# A nanobody against an XRE family regulator

A histidine on one of the target's helices sits amid the site studied here, with charged and polar side chains around it. The target is a DNA-binding XRE family transcriptional regulator from Methylovirgula ligni. None of these nanobodies has been made or assayed, so every structure and binding effect is a prediction.

Target sequence: MTSSRSRSTGLRTKDQIQLAFGRRLKTLRHAQGWNQEDFASKIEMSVDAVSSMERGKTFASLETLSRIAATLKTEISTLFEFDVDRRGTHLRAIEALLKNQPSEVAEAAEKQIRLLVDFVTQLKR

Starting nanobody: EVQLVESGGGLVQAGGSLRLSCVASGITISGGQLAWYRQPPGNERDWVATIDDDDTYYADSVKGRFTVSRDNAKNTLYLQMNSLEPEDTATYYCWDAKRKIWGQGTLVTVSS

Predicted complex (target, then binder):
Amino acid sequence: MTSSRSRSTGLRTKDQIQLAFGRRLKTLRHAQGWNQEDFASKIEMSVDAVSSMERGKTFASLETLSRIAATLKTEISTLFEFDVDRRGTHLRAIEALLKNQPSEVAEAAEKQIRLLVDFVTQLKR
Amino acid sequence: EVQLVESGGGLVQAGGSLRLSCVASGITISGGQLAWYRQPPGNERDWVATIDDDDTYYADSVKGRFTVSRDNAKNTLYLQMNSLEPEDTATYYCWDAKRKIWGQGTLVTVSS
């Protein structure tokens, strides 16, 4: 029932946003090599507070968001890039294949992708 | 006394696969937060993947190609690397987040 996020449709509920935010924090923390104690210390929160945010039980204040972004040396917007899923990974791979190609190659690739999408859509009805 | 020892690196052609192992001694790794990092020649060490309890996390550059896993019976962390590209060439390190220890590293070279 929860697949609508990858389809760029419908509004997320508050709970869905908190779960997505918590998972995003875990990913960013793991990228730094930190455990929850490290992260809590760096953002001046208790381990319980960090754990609660990461499990989607609580949300961060604007002040907390600013401190997290500063600690991670990134922008607040990065904390909300929830939708890096398997589809997004494939889209980035396609972009990489075409990034340094002449425009003629990119145009041809677009045509092939359109045909594939149309064909698959017709099969599903 | 407490060590992480990586193995399985080597020379492989682009498109190929390798499986890296990180064997822990002096500690039990079950349930822990363990990670793989890599350091490309002349560059900084980059995060690759983490297993934390049973959950896995991946850097964008390796999603869909690499899989991290853990065998508690063998006290070993694995990294399965598929569809290897020359840009994956690096020394790969195992990391234990609780104890703040690194392995010695294993070199992976991907040739075209």
């Amino acid at each position: 029932m929860t697949s609508s996020r990858s389809r760029s449709t419908g509004l997320r509920t508050k709970d869905q946003i908190q779960l997505a935010f918590g998972r995003r924090l875990k990913t960013l923390r793991h990228a730094q090599g930190w455990n929850q104690e490290d992260f809590a210390s760096k953002i001046e929160m208790s381990v319980d507070a960090v754990s609660s945010m990461e499990r989607g039980k609580t949300f961060a204040s604007l002040e907390t968001l600013s401190r997290i972004a500063a600690t991670l040396k990134t922008e607040i917007s990065t904390l909300f890039e929830f939708d890096v899923d398997r589809r997004g990974t494939h889209l980035r791979a396609i972009e990489a294949l075409l990034k340094n190609q002449p425009s003629e190659v990119a145009e041809a690739a677009e045509k092939q992708i359109r045909l594939l999408v149309d064909f698959v859509t017709q099969l599903k009805r | 006394e407490v060590q992480l020892v990586e193995s399985g690196g080597g020379l492989v052609q682009a498109g190929g696969s390798l499986r890296l192992s990180c064997v822990a001694s002096g500690i039990t790794i079950s349930g822990g937060q363990l990670a793989w990092y890599r350091q490309p020649p002349g560059n900084e060490r980059d995060w690759v993947a983490t297993i934390d309890d049973d959950d896995t996390y991946y850097a964008d550059s390796v999603k869909g190609r690499f899989t991290v896993s853990r065998d508690n019976a063998k006290n070993t962390l694995y990294l399965q690397m598929n569809s290897l590209e020359p840009e994956d060439t690096a020394t790969y390190y195992c990391w234990d987040a609780k104890r703040k220890i690194w392995g010695q590293g294993t070199l992976v070279t991907v040739s075209s």

Residues are numbered sequentially along each chain, without an antibody numbering scheme. Every substitution is in the nanobody, and each variant is compared with the parent sequence, the best design up to that point.

## CDR2 and the flanking loops

What does threonine 50 to serine do in CDR2, where the threonine packs against the target's His30? Predicted affinity rises, and this variant becomes the parent sequence. Ser50 keeps the packing and adds a hydrogen bond to His30, perhaps because losing a methyl group lets the hydroxyl turn toward the ring.

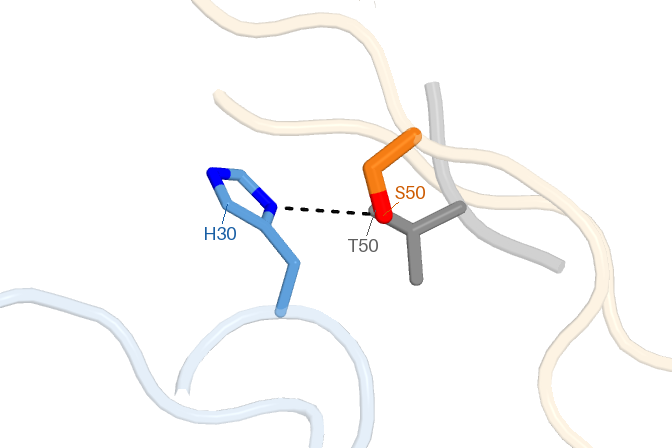
Threonine 50 to serine beside His30, with the old side chain gray, the new one orange and the target's residues blue. Throughout, dashed lines are the polar contacts of just the one model drawn; a bond that most other predictions lack is treated as absent in the text.

How do aspartate 55 to leucine and alanine 97 to glycine fare, when Asp55 grazes the target's Lys26 and Ala97, in CDR3, grazes its Gly33 and Asn35? The variant ranks far lower, with no reliable binding pose. Removing an acid near a lysine or loosening CDR3 could each be responsible.

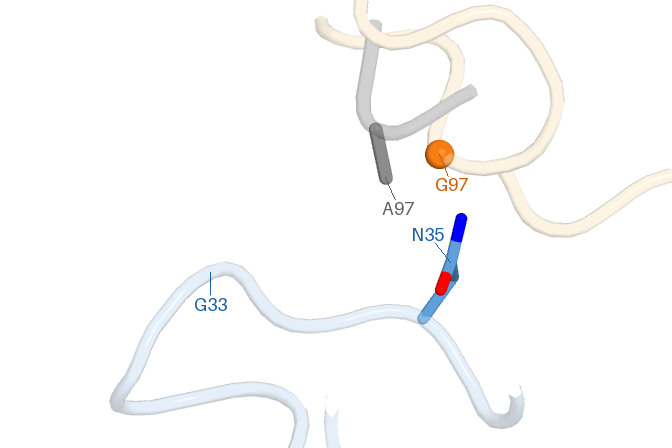
Alanine 97 to glycine, with the target's Gly33 and Asn35.

What follows from aspartate 52 to proline with tyrosine 58 to threonine, at CDR2 residues that respectively rest on the target's His30 and brush its Thr27? The pair is predicted to destabilize the complex severely, and its placement is uncertain. Proline may distort the loop, though the two effects cannot be separated.

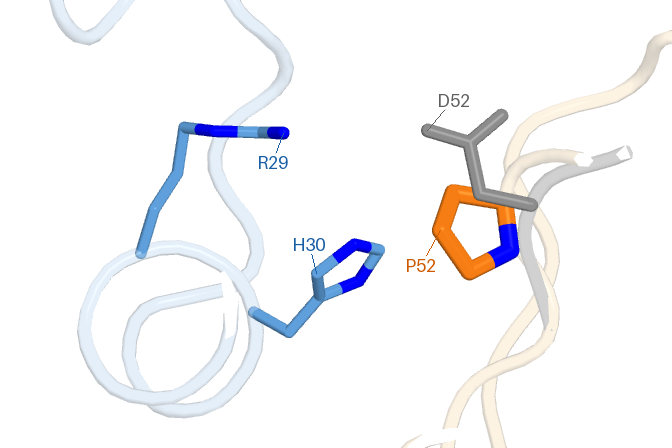
Aspartate 52 to proline, overlaid on the earlier pose, with the target's Arg29 and His30.

Suppose tyrosine 58 to threonine comes with glutamine 33 to arginine instead? Gln33, in CDR1, hydrogen-bonds to the target's Arg29, His30 and Trp34 backbone, and packs against His30 and Asn35. Predicted affinity falls sharply, and no dependable pose emerges. Arginine would bring positive charge near Arg29, but the change at 58 may also contribute.

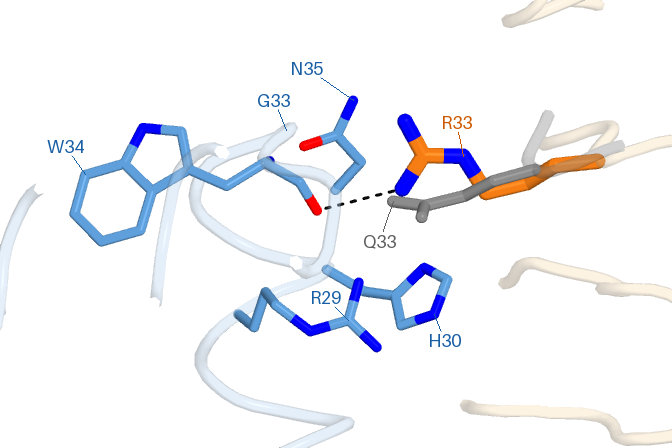
Glutamine 33 to arginine, with the target's Arg29, His30, Gly33, Trp34 and Asn35.

What about aspartate 52 to tyrosine plus aspartate 55 to asparagine, replacing the acids beside the target's His30 and Lys26? This variant ranks much lower and cannot be placed with confidence. It gives up two negative charges facing a basic helix, and the tyrosine may also be too bulky.

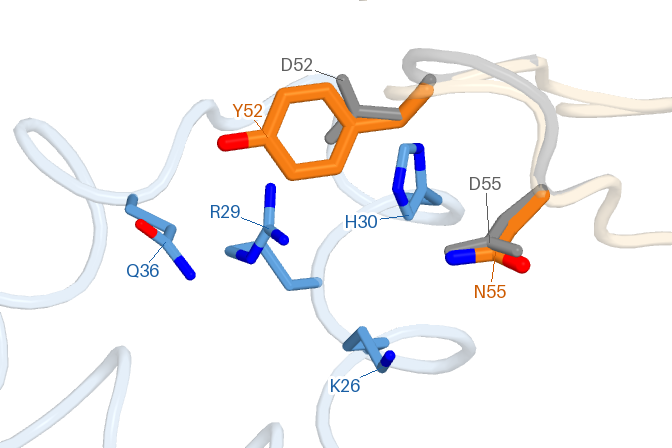
Aspartate 52 to tyrosine and aspartate 55 to asparagine, overlaid on the earlier pose, with the target's Lys26, Arg29, His30 and Gln36.

## Around the target's histidine

How does the site respond to glutamine 33 to leucine with serine 50 to histidine, where both original residues hydrogen-bond to the target's His30? Predicted affinity drops steeply, leaving no trustworthy pose. Leucine's side chain cannot form hydrogen bonds, and histidine may crowd the space that serine occupies.

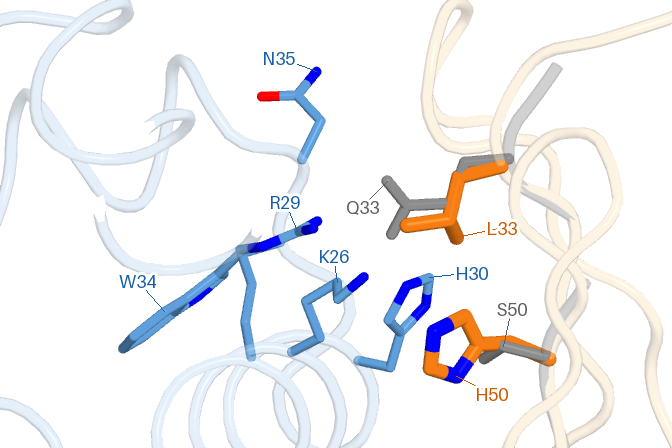
Glutamine 33 to leucine and serine 50 to histidine, overlaid on the earlier pose, with the target's Lys26, Arg29, His30, Trp34 and Asn35.

What if glutamine 33 to arginine, at the center of those hydrogen bonds, is paired with aspartate 53 to glycine, at a CDR2 position with no lasting target contact? The variant ranks far below the parent sequence, and its pose is unresolved. Arginine is the likelier cause, since only Gln33 has steady contacts to lose.

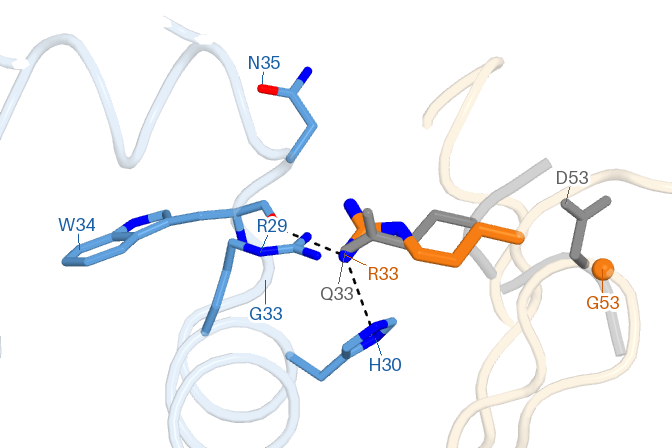
Glutamine 33 to arginine and aspartate 53 to glycine, with the target's Arg29, His30, Gly33, Trp34 and Asn35.

And glutamine 33 to arginine with aspartate 52 to leucine, changing two residues that lie against the target's His30? They are predicted to destabilize the complex greatly, and no convincing pose is found. All three Arg33 variants fare badly, which suggests a poor fit, although each carries a second substitution.

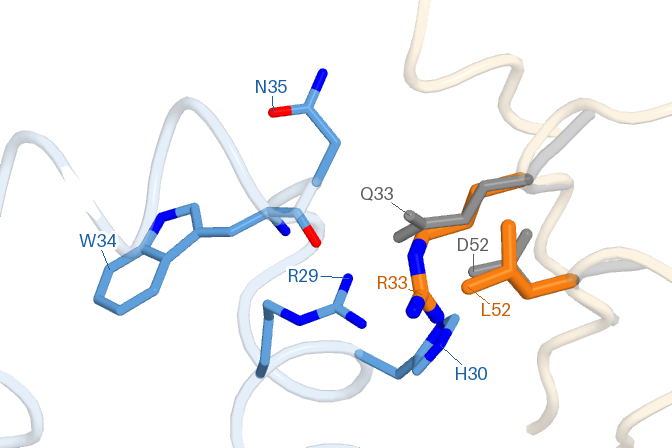
Glutamine 33 to arginine and aspartate 52 to leucine, overlaid on the earlier pose, with the target's Arg29, His30, Trp34 and Asn35.

What does serine 50 to isoleucine do alone, given that serine both touches and hydrogen-bonds to the target's His30? Predicted affinity falls a long way, and the pose becomes unreliable. Isoleucine is larger and lacks a hydroxyl. Together with the threonine and histidine results, this suggests a tight, polar space.

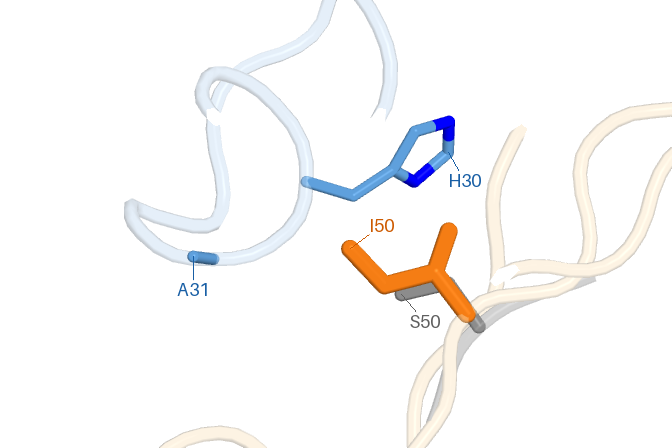
Serine 50 to isoleucine, overlaid on the earlier pose, with the target's His30 and Ala31.

## The charged edges

What comes of aspartate 53 to glycine with aspartate 55 to glutamate, when Asp53 has no steady partner and Asp55 only skims the target's Lys26? The pair is predicted to stabilize the complex, and both substitutions enter the parent sequence. Glu55 forms a salt bridge with Lys26, while Gly53 makes no steady contact. Glutamate's extra methylene probably brings the charge within reach, though a more flexible loop could help too.

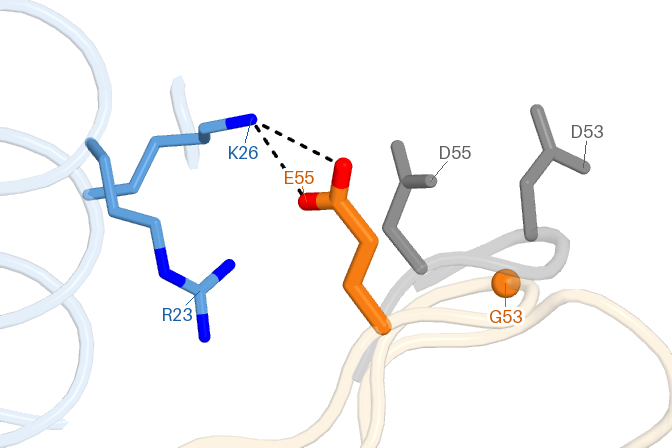
Aspartate 55 to glutamate and aspartate 53 to glycine, with the target's Arg23 and Lys26.

How does CDR3 take alanine 97 to methionine with lysine 100 to leucine? Ala97 lightly touches the target's Gly33 and Asn35, and Lys100 forms a salt bridge with its Asp38. The variant ranks far lower, without a credible pose. Leucine cannot keep the salt bridge, and methionine may be too large here.

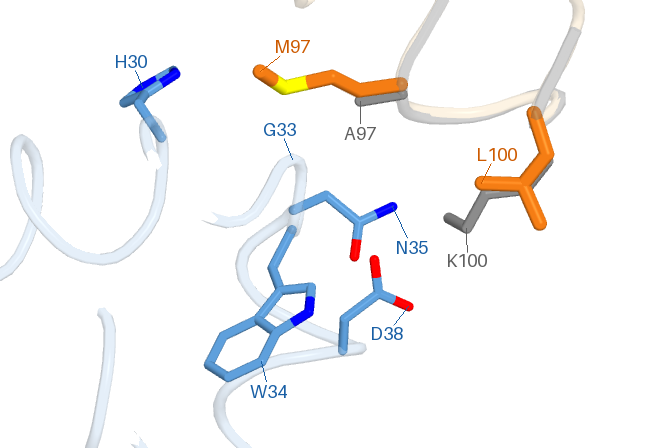
Alanine 97 to methionine and lysine 100 to leucine, overlaid on the earlier pose, with the target's His30, Gly33, Trp34, Asn35 and Asp38.

## The helix face and the adjoining loop

What happens with glycine 32 to leucine and tyrosine 57 to phenylalanine? Gly32, in CDR1, has no steady target contact, while Tyr57, in CDR2, lies across the target's Lys26, Thr27 and His30. Predicted affinity rises, and both are carried forward. Phe57 keeps those contacts and adds Arg23. Glu55 now also packs against Lys26, although the nanobody's Trp95 loses a hydrogen bond to the target's Gly33 backbone. The ring may sit better without its hydroxyl, but Leu32, still without steady contact, could act by shaping its loop.

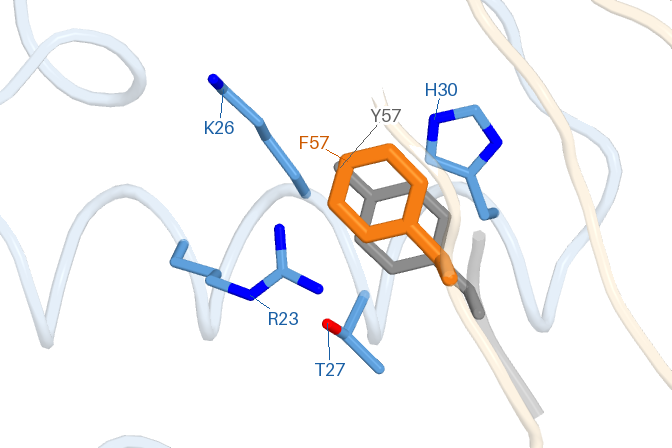
Tyrosine 57 to phenylalanine, with the target's Arg23, Lys26, Thr27 and His30.

What is the effect of aspartate 52 to leucine by itself, at a residue that packs against the target's His30? It is predicted to destabilize the complex heavily. Leu52 only grazes Arg29 and His30, and the nanobody's Gln33 and Asp60 lose their packing against the target's Asn35 and Thr89, respectively. A small acid seems to suit this basic neighborhood better than a hydrophobic side chain.

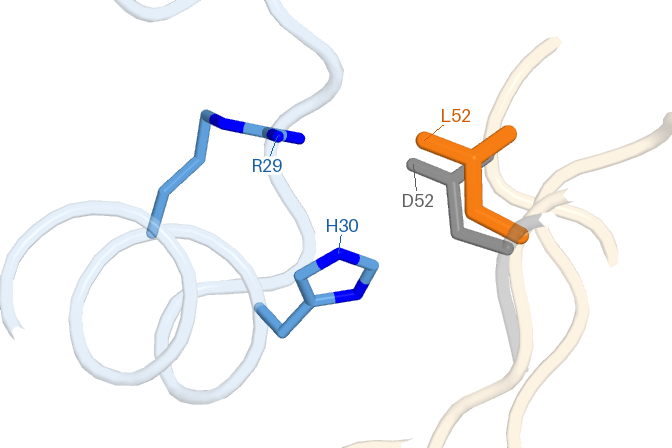
Aspartate 52 to leucine, with the target's Arg29 and His30.

Does lysine 98 to arginine matter, at a CDR3 position that just reaches the target's Asn35? Predicted affinity is essentially unchanged, and the parent sequence keeps lysine. Arg98 makes the same glancing contact, as might be expected when charge is conserved at the rim.

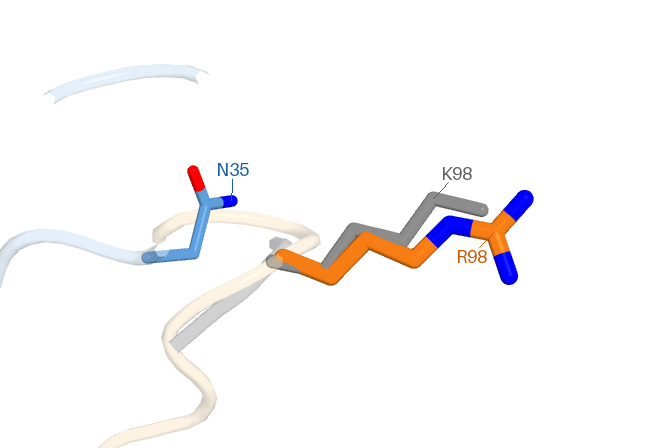
Lysine 98 to arginine, with the target's Asn35.

What does phenylalanine 57 to glutamine do, where the ring covers the target's Arg23, Lys26, Thr27 and His30? The variant ranks lower. Gln57 still packs against Lys26 and His30 and hydrogen-bonds to Thr27, but loses Arg23. The nanobody's Tyr37, Asp60 and Trp95 gain contacts, while its Asp52, Glu55 and Thr56 each lose one. A broad ring apparently supports CDR2 on this helix better than a flexible amide.

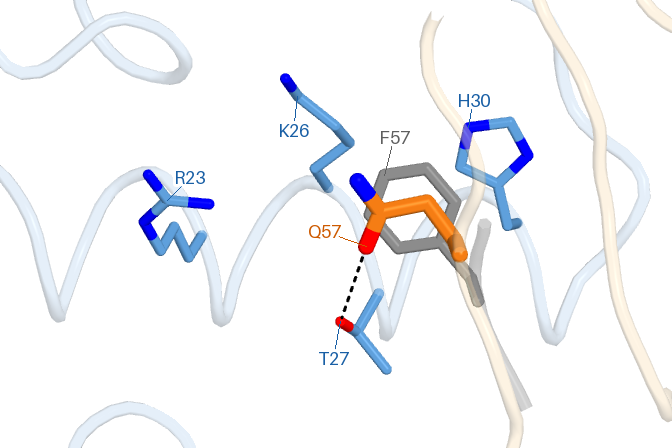
Phenylalanine 57 to glutamine, with the target's Arg23, Lys26, Thr27 and His30.

How do aspartate 52 to asparagine and glutamate 55 to tyrosine compare with the parent sequence, in which Asp52 rests on the target's His30 and Glu55 forms salt bridges with both its Arg23 and Lys26? Predicted affinity falls drastically, and the pose is left undefined. Losing both acids plausibly weakens attraction to the basic helix, though neither substitution can be blamed alone.

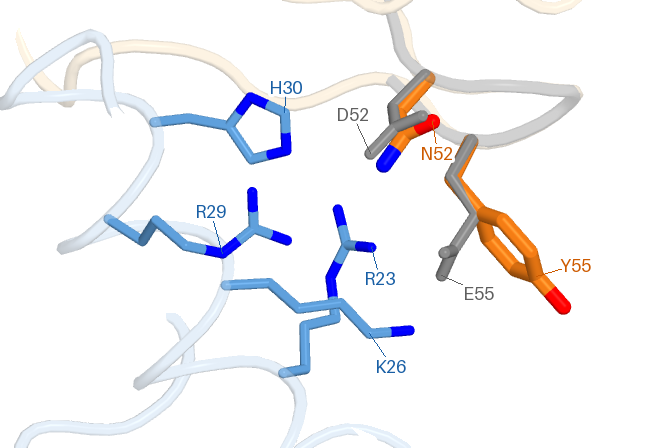
Glutamate 55 to tyrosine and aspartate 52 to asparagine, overlaid on the earlier pose, with the target's Arg23, Lys26, Arg29 and His30.

## The whole interface

The best design carries Leu32, Ser50, Gly53, Glu55 and Phe57. It ranks far higher than the starting nanobody, and its modelled interface is moderately confident.

Final nanobody: EVQLVESGGGLVQAGGSLRLSCVASGITISGLQLAWYRQPPGNERDWVASIDGDETFYADSVKGRFTVSRDNAKNTLYLQMNSLEPEDTATYYCWDAKRKIWGQGTLVTVSS

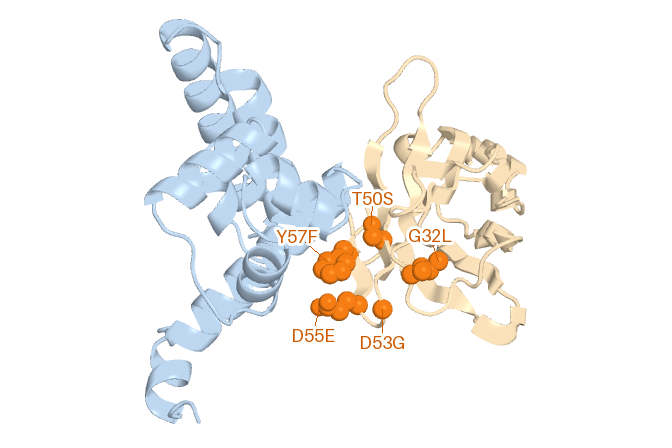
The final complex, with the target pale blue, the nanobody pale orange and side chains that differ from the start as orange spheres.

The predictions favor a binder that surrounds the target's His30 with compact polar groups: glutamine at 33, serine at 50 and aspartate at 52. Along the same helix, they favor an aromatic ring at 57 and a glutamate at 55 long enough to reach the target's Arg23 and Lys26.

The nanobody's Lys100 pairs with the target's Asp38. In the framework, Trp47 packs against the helix, Tyr37 hydrogen-bonds to the target's Gly33 backbone, and Asp60 and Glu85 pair with its Arg92 and Arg86, respectively. These framework positions are never varied, so their importance is inferred from contacts alone.

The clearest choices to avoid are isoleucine at 50, leucine at 52 and, less severely, glutamine at 57. Paired substitutions also argue, with less certainty, against replacing Gln33 or removing the charge at 55 or 100.